# An antibody Fv against a DUF952 domain-containing protein

The starting design is an antibody Fv seated against helices and adjoining loops of a DUF952 domain-containing protein from sordariomyceta. Every structure and binding outcome here comes from prediction, not measurement.

Target: MTSSHPPMPPYIYKILPSAPESPMPAALAASDLDRADGFIHTSTASVIPTTSRLFFSAAPALWILKLSTTALARDGARCLWEGPQGCVHVYAADAGLVSLGAANVVDVMRFVRREEEPWEEVFGKEDARAWLVDA

Starting design: VH: QVQLQESGGDLVKPGGSLRLSCAASGFTFSDYAMNWVRQAPGKGLEWLSSITDDRDRTNYADSVKGRFTISRDNAKNSLYLQMNSLRAEDTAVYYCARNDDESPFELHLDYWGQGTLVTVSS VL: QSALTQPPSASGSPGQSVTISCTGTSSDSGYSNVISWYQQHPGKAPKLMIYENNKRPSGVPDRFSGSKSGNTASLTVSGLQAEDEADYFCSSLASFARFVFGGGTKLTVL

Modelled complex:
């Protein structure tokens, strides 16, 4: 039976709790979680607010990588709807882990919240909504 | 009403095999990831295995990997655990448990069965 | 690899409040664990009491509350009643589709 999941969007997003190396290198360091699981954890735009609330509740700032699914596919990566709604797992073509970097990161945006400000309010603002797109 | 009913627990000798079943009712079984969790007598809870709703992914705790196999039959609303090469430390009550789907992230086990006892003894 | 540490026991008198801790809820990679709490009476299946750190499922009394600050999550049981005497386990995902449980806390109502 084929999946009932929507088509893969042109962009998916990776949340970082610290600033990535700048300028964007060919390969960013992988997180311990991604290494342990053997795939890159990413999110659609729509679940970034909830993901940030749940898993990054203590972070005063987040850097979000905008990834091109076309660029990932060009290098043989497979983007799969796995796990909860809006989770996309990115697998390498071969053994190992996908390298995120200059070839597939199309933009980076920093988001800062005030003390006690929920992440969902930060991502509900006009500039965040314009930048976080699903189509 | 959500119900999960385990069966198949028995007394087996070390090195033996046993197959556990979990019958599900009161919900659309094929929409939920499922888990096995065990509890040795007088001890805490140990997660053992999970299977996605479409059977594409299975996961195992290191303590049982290679010996236990989780499977499901969505047409029969049933979850299974095949246990091979059983050891004395596998003696426990075995629970099936359902992932929640009310949150966007399946982060907890919202319904549990009553358990079935497996005893591995000479 | 996350380990969740709970005290082995806690106690309180009827009508009092007791708090049970669960430590190891943050990681060095910048992720925070999301904690659930389960109650287990002797010989019975576990029951979900708290999810997403502080939310209660329908049917769980509001005298059960959860919180999380830094590396520690807490379950608070206020207005203790005799039926609250049970084992309590915290839990989180260790990684994709893999759960971990704390060692459990036996709550005694004096």
């Amino acid at each position: 039976m084929t999946s009932s999941h929507p088509p893969m969007p042109p962009y998916i997003y990776k949340i970082l709790p610290s600033a990535p190396e700048s300028p964007m290198p060919a390969a960013l360091a992988a997180s311990d979680l991604d290494r342990a699981d053997g795939f890159i954890h990413t999110s659609t735009a729509s679940v970034i607010p909830t993901t940030s609330r749940l898993f990054f509740s203590a972070a005063p700032a987040l850097w979000i990588l905008k990834l091109s699914t076309t660029a990932l596919a060009r290098d043989g990566a497979r983007c799969l709807w796995e796990g909860p709604q809006g989770c996309v797992h990115v697998y390498a073509a071969d053994a190992g882990l996908v390298s995120l970097g200059a070839a597939n990161v199309v933009d980076v945006m920093r988001f800062v919240r005030r003390e006690e400000e929920p992440w969902e309010e930060v991502f509900g603002k006009e500039d965040a909504r314009a930048w976080l797109v699903d189509a | 009403q959500v119900q999960l009913q385990e069966s198949g627990g028995d007394l087996v000798k070390p090195g033996g095999s046993l197959r556990l079943s979990c019958a599900a009712s009161g919900f659309t079984f094929s929409d939920y990831a499922m888990n096995w969790v065990r509890q040795a007598p007088g001890k805490g809870l140990e997660w053992l295995s999970s299977i996605t709703d479409d059977r594409d992914r299975t996961n195992y705790a290191d303590s049982v990997k290679g010996r236990f196999t989780i499977s499901r039959d969505n047409a029969k609303n049933s979850l299974y655990l095949q246990m091979n090469s059983l050891r004395a430390e596998d003696t426990a009550v075995y629970y099936c448990a359902r992932n929640d789907d009310e949150s966007p992230f399946e982060l907890h086990l919202d319904y549990w069965g009553q358990g079935t006892l497996v005893t591995v003894s000479s | 690899q996350s380990a969740l540490t709970q005290p082995p026991s806690a106690s309180g008198s009827p009508g009092q409040s007791v708090t049970i801790s669960c430590t190891g809820t943050s990681s060095d990679s910048g992720y925070s664990n999301v904690i659930s709490w389960y109650q287990q009476h002797p010989g019975k299946a576990p029951k979900l009491m708290i999810y997403e750190n502080n939310k209660r499922p329908s049917g769980v009394p509001d005298r059960f509350s959860g919180s999380k600050s830094g590396n520690t999550a807490s379950l608070t049981v206020s207005g203790l009643q005799a039926e609250d005497e049970a084992d309590y386990f915290c839990s989180s995902l260790a990684s994709f589709a893999r759960f971990v449980f704390g060692g459990g806390t036996k709550l005694t109502v004096l």

Numbering is sequential along each chain, and binder residues are marked VH or VL. VH Phe105, VH Leu107, VL Tyr31 and VL Val34 gather around target Phe55, which also shares a backbone hydrogen bond with VL Ser32. VL Phe96 rests against a second patch, around target Phe39 and His89. Salt bridges join VH Arg57 to target Glu82 and VL Glu52 to target Arg53.

## The patches around target Phe55 and Phe39

The VL Tyr31Phe + VL Val34Ile + VL Lys55Thr mutant is predicted to bind worse than the starting design, which serves as the reference until a mutant improves on it. In the reference, VL Tyr31 lies against target Leu33, Phe55 and Phe56, and VL Val34 against target Leu54 and Phe55. Replacing VL Lys55 removes a like charge near target Arg53, but any benefit appears outweighed. The mutant cannot be placed reliably, so the cause is unresolved.

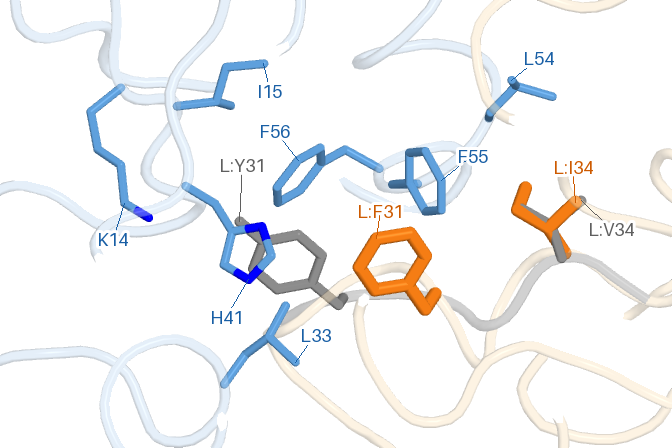
VL Tyr31Phe + VL Val34Ile are overlaid on the reference pose near target Leu33, Leu54 and Phe55, with old side chains gray, new ones orange and target residues blue. These views use one predicted model apiece and draw its polar contacts as dashes; the description keeps to bonds found in a majority of the models.

Under VL Phe96Asp, predicted affinity moves sharply downward. The original ring contacts target Phe39, Glu82, Gly83 and His89, while its backbone hydrogen-bonds to target Asp37. No dependable pose emerges, but aspartate plausibly gives up the ring's packing and brings negative charge between acidic neighbors.

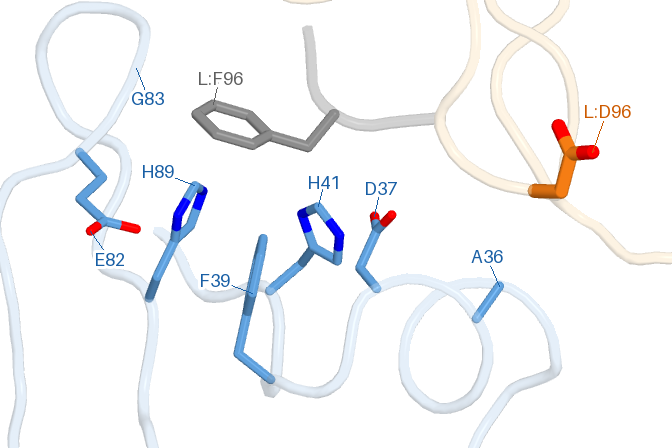
VL Phe96Asp is overlaid on the reference pose among target Asp37, Phe39, Glu82 and His89.

On this prediction, VH Pro104Tyr + VH Leu107Asn + VL Ala94Ser would make binding much weaker. In the reference, VH Pro104 meets target Thr50, VH Leu107 meets target Phe55, and VL Ala94 has no consistent partner. A polar amide may suit the phenyl ring poorly, though the mutant's placement is uncertain and no mutation is isolated.

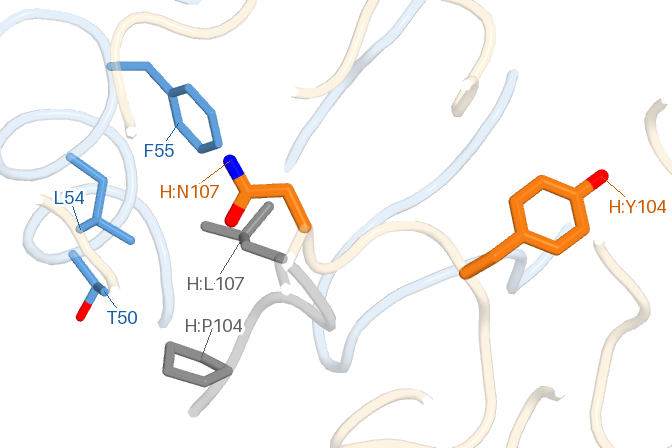
VH Pro104Tyr + VH Leu107Asn are overlaid on the reference pose beside target Thr50, Leu54 and Phe55.

It would seem that VL Ser29Lys + VL Tyr31Phe + VL Val34Tyr leaves predicted affinity far lower. VL Ser29 only grazes target Pro17 in the reference, whereas the other two positions adjoin target Phe55. Tyrosine may be too large for the valine's space, but without a credible pose this is conjecture.

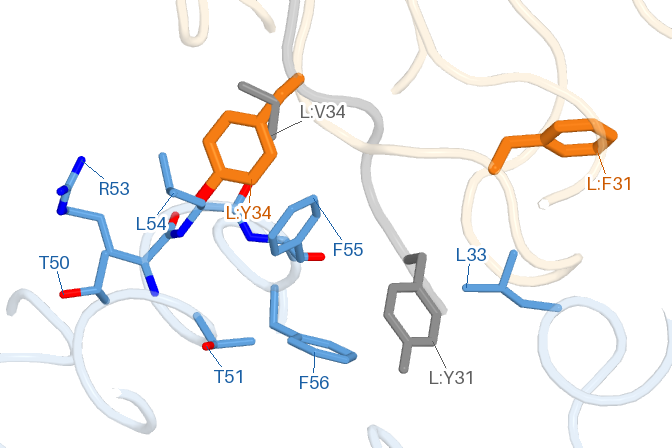
VL Tyr31Phe + VL Val34Tyr are overlaid on the reference pose near target Leu33, Leu54, Phe55 and Phe56.

## The target loop at Ser57 and the interface rim

The VL Ser32Glu mutant probably binds the target better, according to the prediction. The backbone hydrogen bond to target Phe55 persists, and the longer side chain now lies along target Phe55, Phe56 and Ser57. It adds hydrogen bonds to target Ser57 and to the backbone of Ser57 and Ala58, suggesting that the carboxylate reaches donors too distant for serine. Elsewhere, VH Arg57 trades its salt bridge for contacts with target Phe39 and the Asp37 backbone, and VH Phe105 loses target Pro84. This mutant becomes the reference.

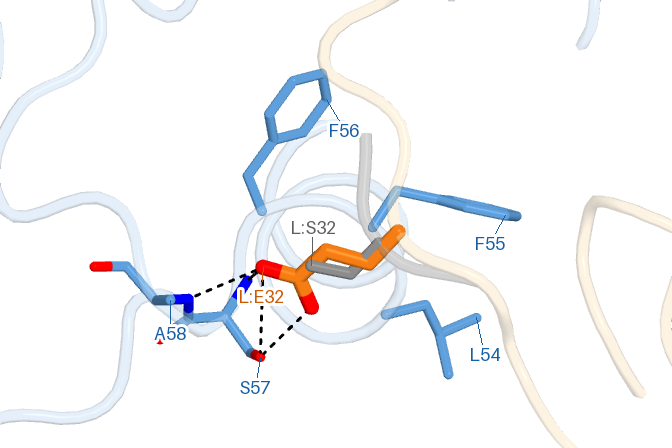
VL Ser32Glu is shown with target Phe55, Phe56, Ser57 and Ala58.

Under VH Asp53Phe + VL Glu32Trp + VL Phe96His, computed affinity moves downward. VL Trp32 makes no lasting contact, and losing the glutamate's hydrogen bonds is a likely contributor. VL His96 keeps target Asp37, Phe39 and His89 as partners and exchanges Gly83 for His41. VH Phe53 merely brushes target Met1 and Thr2, while VH Pro104 gains target Gln85.

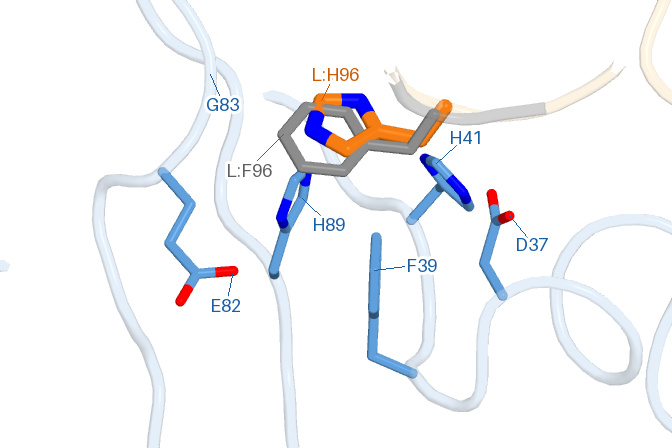
VL Phe96His is shown with target Asp37, Phe39, His41 and His89.

On this prediction, VH Ser30Asn would make binding essentially no different. Neither side chain engages the target steadily, which may explain the tolerance. A hydrogen bond appears between VL Asp28 and the backbone of target Asp32, but the mutation is not carried forward.

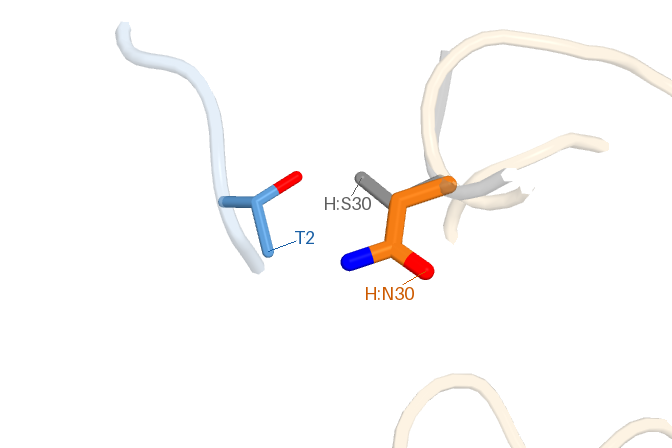
VH Ser30Asn is shown with target Thr2.

## CDR-H3 and CDR-L1 beside target Phe55

It would seem that VH Leu107Arg leaves modelled affinity lower. Leucine contacts target Phe55, whereas arginine finds no stable partner, and neighboring VH Glu106 loses target Pro84. A long, charged side chain appears ill matched to this nonpolar surface.

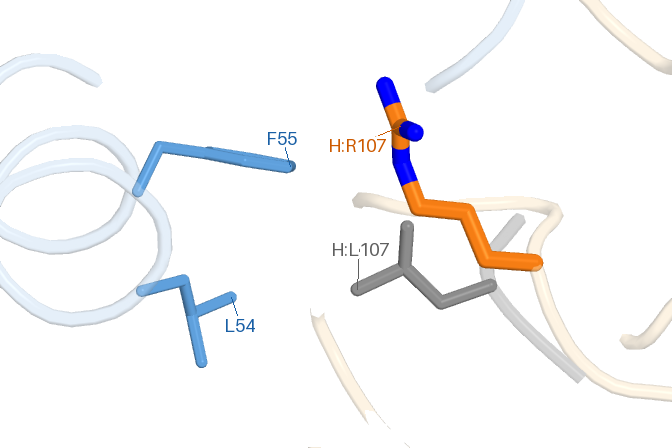
VH Leu107Arg is shown with target Leu54 and Phe55.

The VH Asp53Glu + VL Ser29Gly + VL Gly30Ser mutant is expected to bind about as well as the reference, which is retained. VL Gly29 gives up the serine's contact with target Leu33, while VL Ser30 settles against target Pro17, which glycine only skims. These changes may offset each other. VH position 53 stays disengaged, and VH Arg57 loses its hydrogen bond to target Asp37.

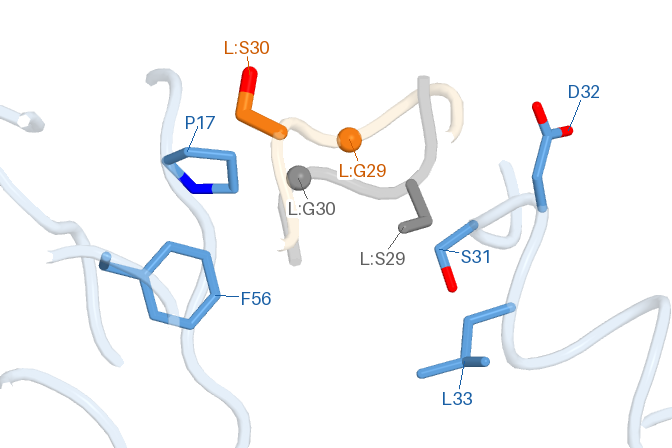
VL Ser29Gly + VL Gly30Ser are shown with target Pro17, Asp32 and Leu33.

Under VH Leu107Phe + VL Gly30Gln + VL Tyr31Lys, predicted affinity falls steeply. Lysine replaces the ring that covers target Leu33, Phe55 and Phe56, and the other mutations add bulk near the same patch. Lost aromatic packing and crowding are both plausible, but no trustworthy pose distinguishes them.

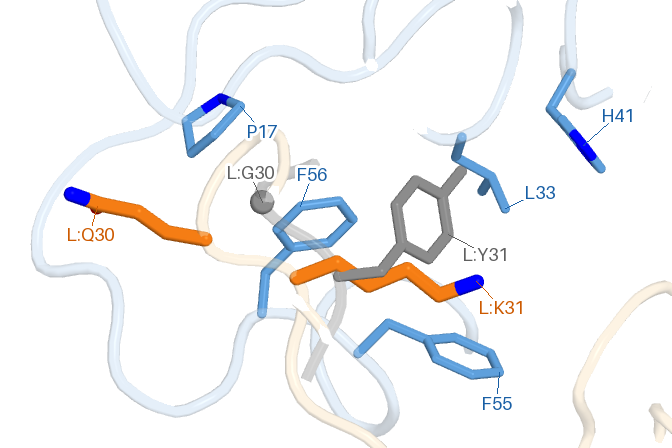
VL Gly30Gln + VL Tyr31Lys are shown with target Pro17, Leu33, Phe55 and Phe56.

On this prediction, VH Asp53Leu + VH Pro104Trp + VL Gly30Val would make binding weaker. VH Trp104 keeps target Thr50 and adds Val47 and Gln85, VL Val30 sits against target Phe55 and Phe56, and VH Leu53 remains unengaged. VL Tyr31 loses target Phe56 but hydrogen-bonds to Asp37, VH Arg57 returns to target Glu82, and VH Phe105 regains target Pro84. These contacts do not explain the decline, although proline and glycine may be shaping their loops.

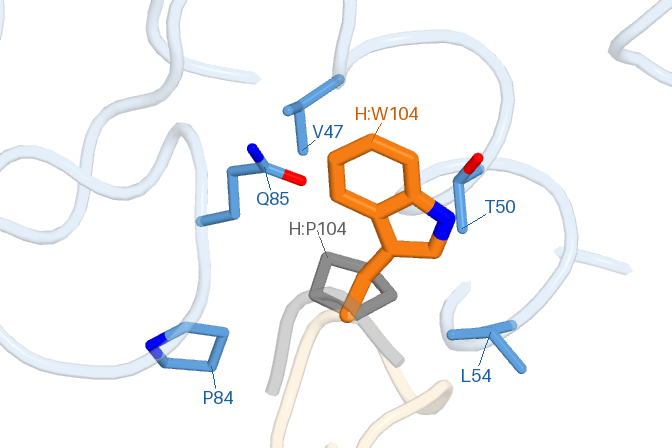
VH Pro104Trp is shown with target Val47, Thr50 and Gln85.

## CDR-H3 between target Pro84 and Phe55

It would seem that VH Asp54Glu + VH Glu106Tyr + VL Phe96Tyr leaves predicted affinity higher. VH Tyr106 covers target Gly83 as well as Pro84, plausibly because a flat ring suits a glycine-proline surface. VL Tyr96 loses target Gly83 but preserves the contacts with Asp37, Phe39 and His89. VH Glu54 makes a new, glancing contact with target His5, and VH Arg57 leaves target Asp37 and Phe39 for the Glu82 salt bridge. No single mutation can take the credit, and all three enter the reference.

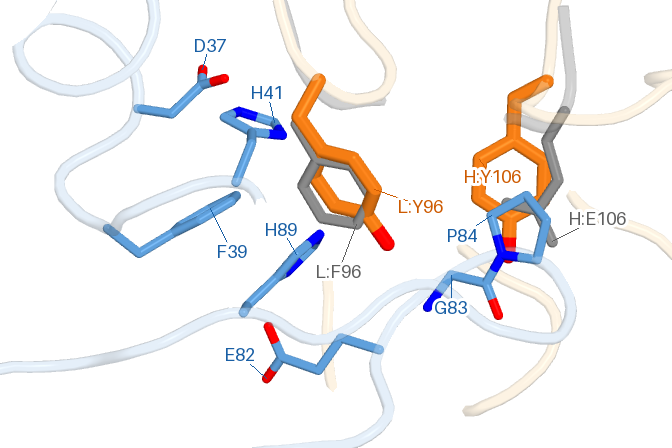
VH Glu106Tyr + VL Phe96Tyr are shown with target Phe39, Gly83, Pro84 and His89.

The VH Leu107Val mutant is predicted to bind worse. Leucine now contacts both target Leu54 and Phe55, while the shorter valine scarcely reaches Phe55, suggesting that length matters alongside hydrophobicity. VH Arg57 also swings from target Glu82 back to Asp37 and Phe39.

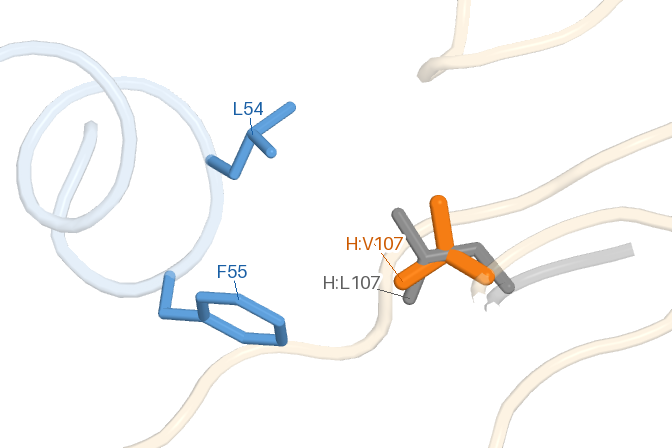
VH Leu107Val is shown with target Leu54 and Phe55.

Under VH Phe105Ser, computed affinity hardly moves. The ring contacts target Thr51, Leu54, Phe55 and Cys87, whereas serine only brushes Pro84 and Cys87. VL Tyr96 gains a hydrogen bond to the backbone of target Glu82, and VL Ser95 loses its bond to target Asp37. The contacts leave unexplained why so much packing is dispensable, and the reference keeps phenylalanine.

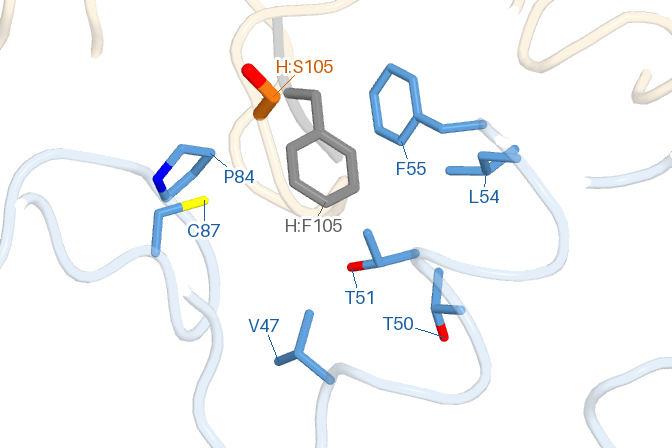
VH Phe105Ser is shown with target Thr51, Leu54, Phe55, Pro84 and Cys87.

## The whole interface

The best design carries VL Ser32Glu + VH Asp54Glu + VH Glu106Tyr + VL Phe96Tyr. It is predicted to bind far better than the start, with moderate confidence in its modelled interface.

Final design: VH: QVQLQESGGDLVKPGGSLRLSCAASGFTFSDYAMNWVRQAPGKGLEWLSSITDERDRTNYADSVKGRFTISRDNAKNSLYLQMNSLRAEDTAVYYCARNDDESPFYLHLDYWGQGTLVTVSS VL: QSALTQPPSASGSPGQSVTISCTGTSSDSGYENVISWYQQHPGKAPKLMIYENNKRPSGVPDRFSGSKSGNTASLTVSGLQAEDEADYFCSSLASYARFVFGGGTKLTVL

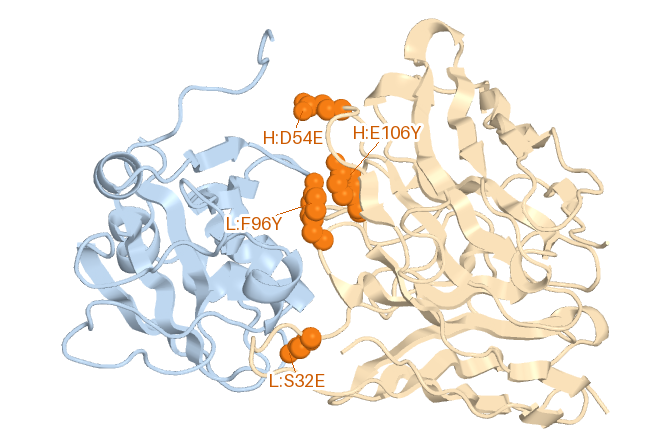
The final complex has the target in pale blue, the binder in pale orange and the side chains that differ from the start as orange spheres.

The predictions favor a binder that surrounds target Phe55 with well-fitted nonpolar groups and hydrogen-bonds to the adjacent loop. Single mutations support glutamate at VL 32, leucine over valine or arginine at VH 107, and an aromatic ring over aspartate at VL 96, facing target Phe39 and His89. Tyrosines at VL 96 and VH 106 are favored as part of a combination.

Evidence for keeping VL Tyr31, VL Val34 and VH Pro104 is less direct, since they change only in combined mutants, all predicted to bind worse. VH 30 and VH 105 tolerate the polar replacements tried. The predictions argue against putting charge in place of the hydrophobic contacts at VH 107 and VL 96, and against assuming that a bulkier side chain helps simply because it touches more of the target.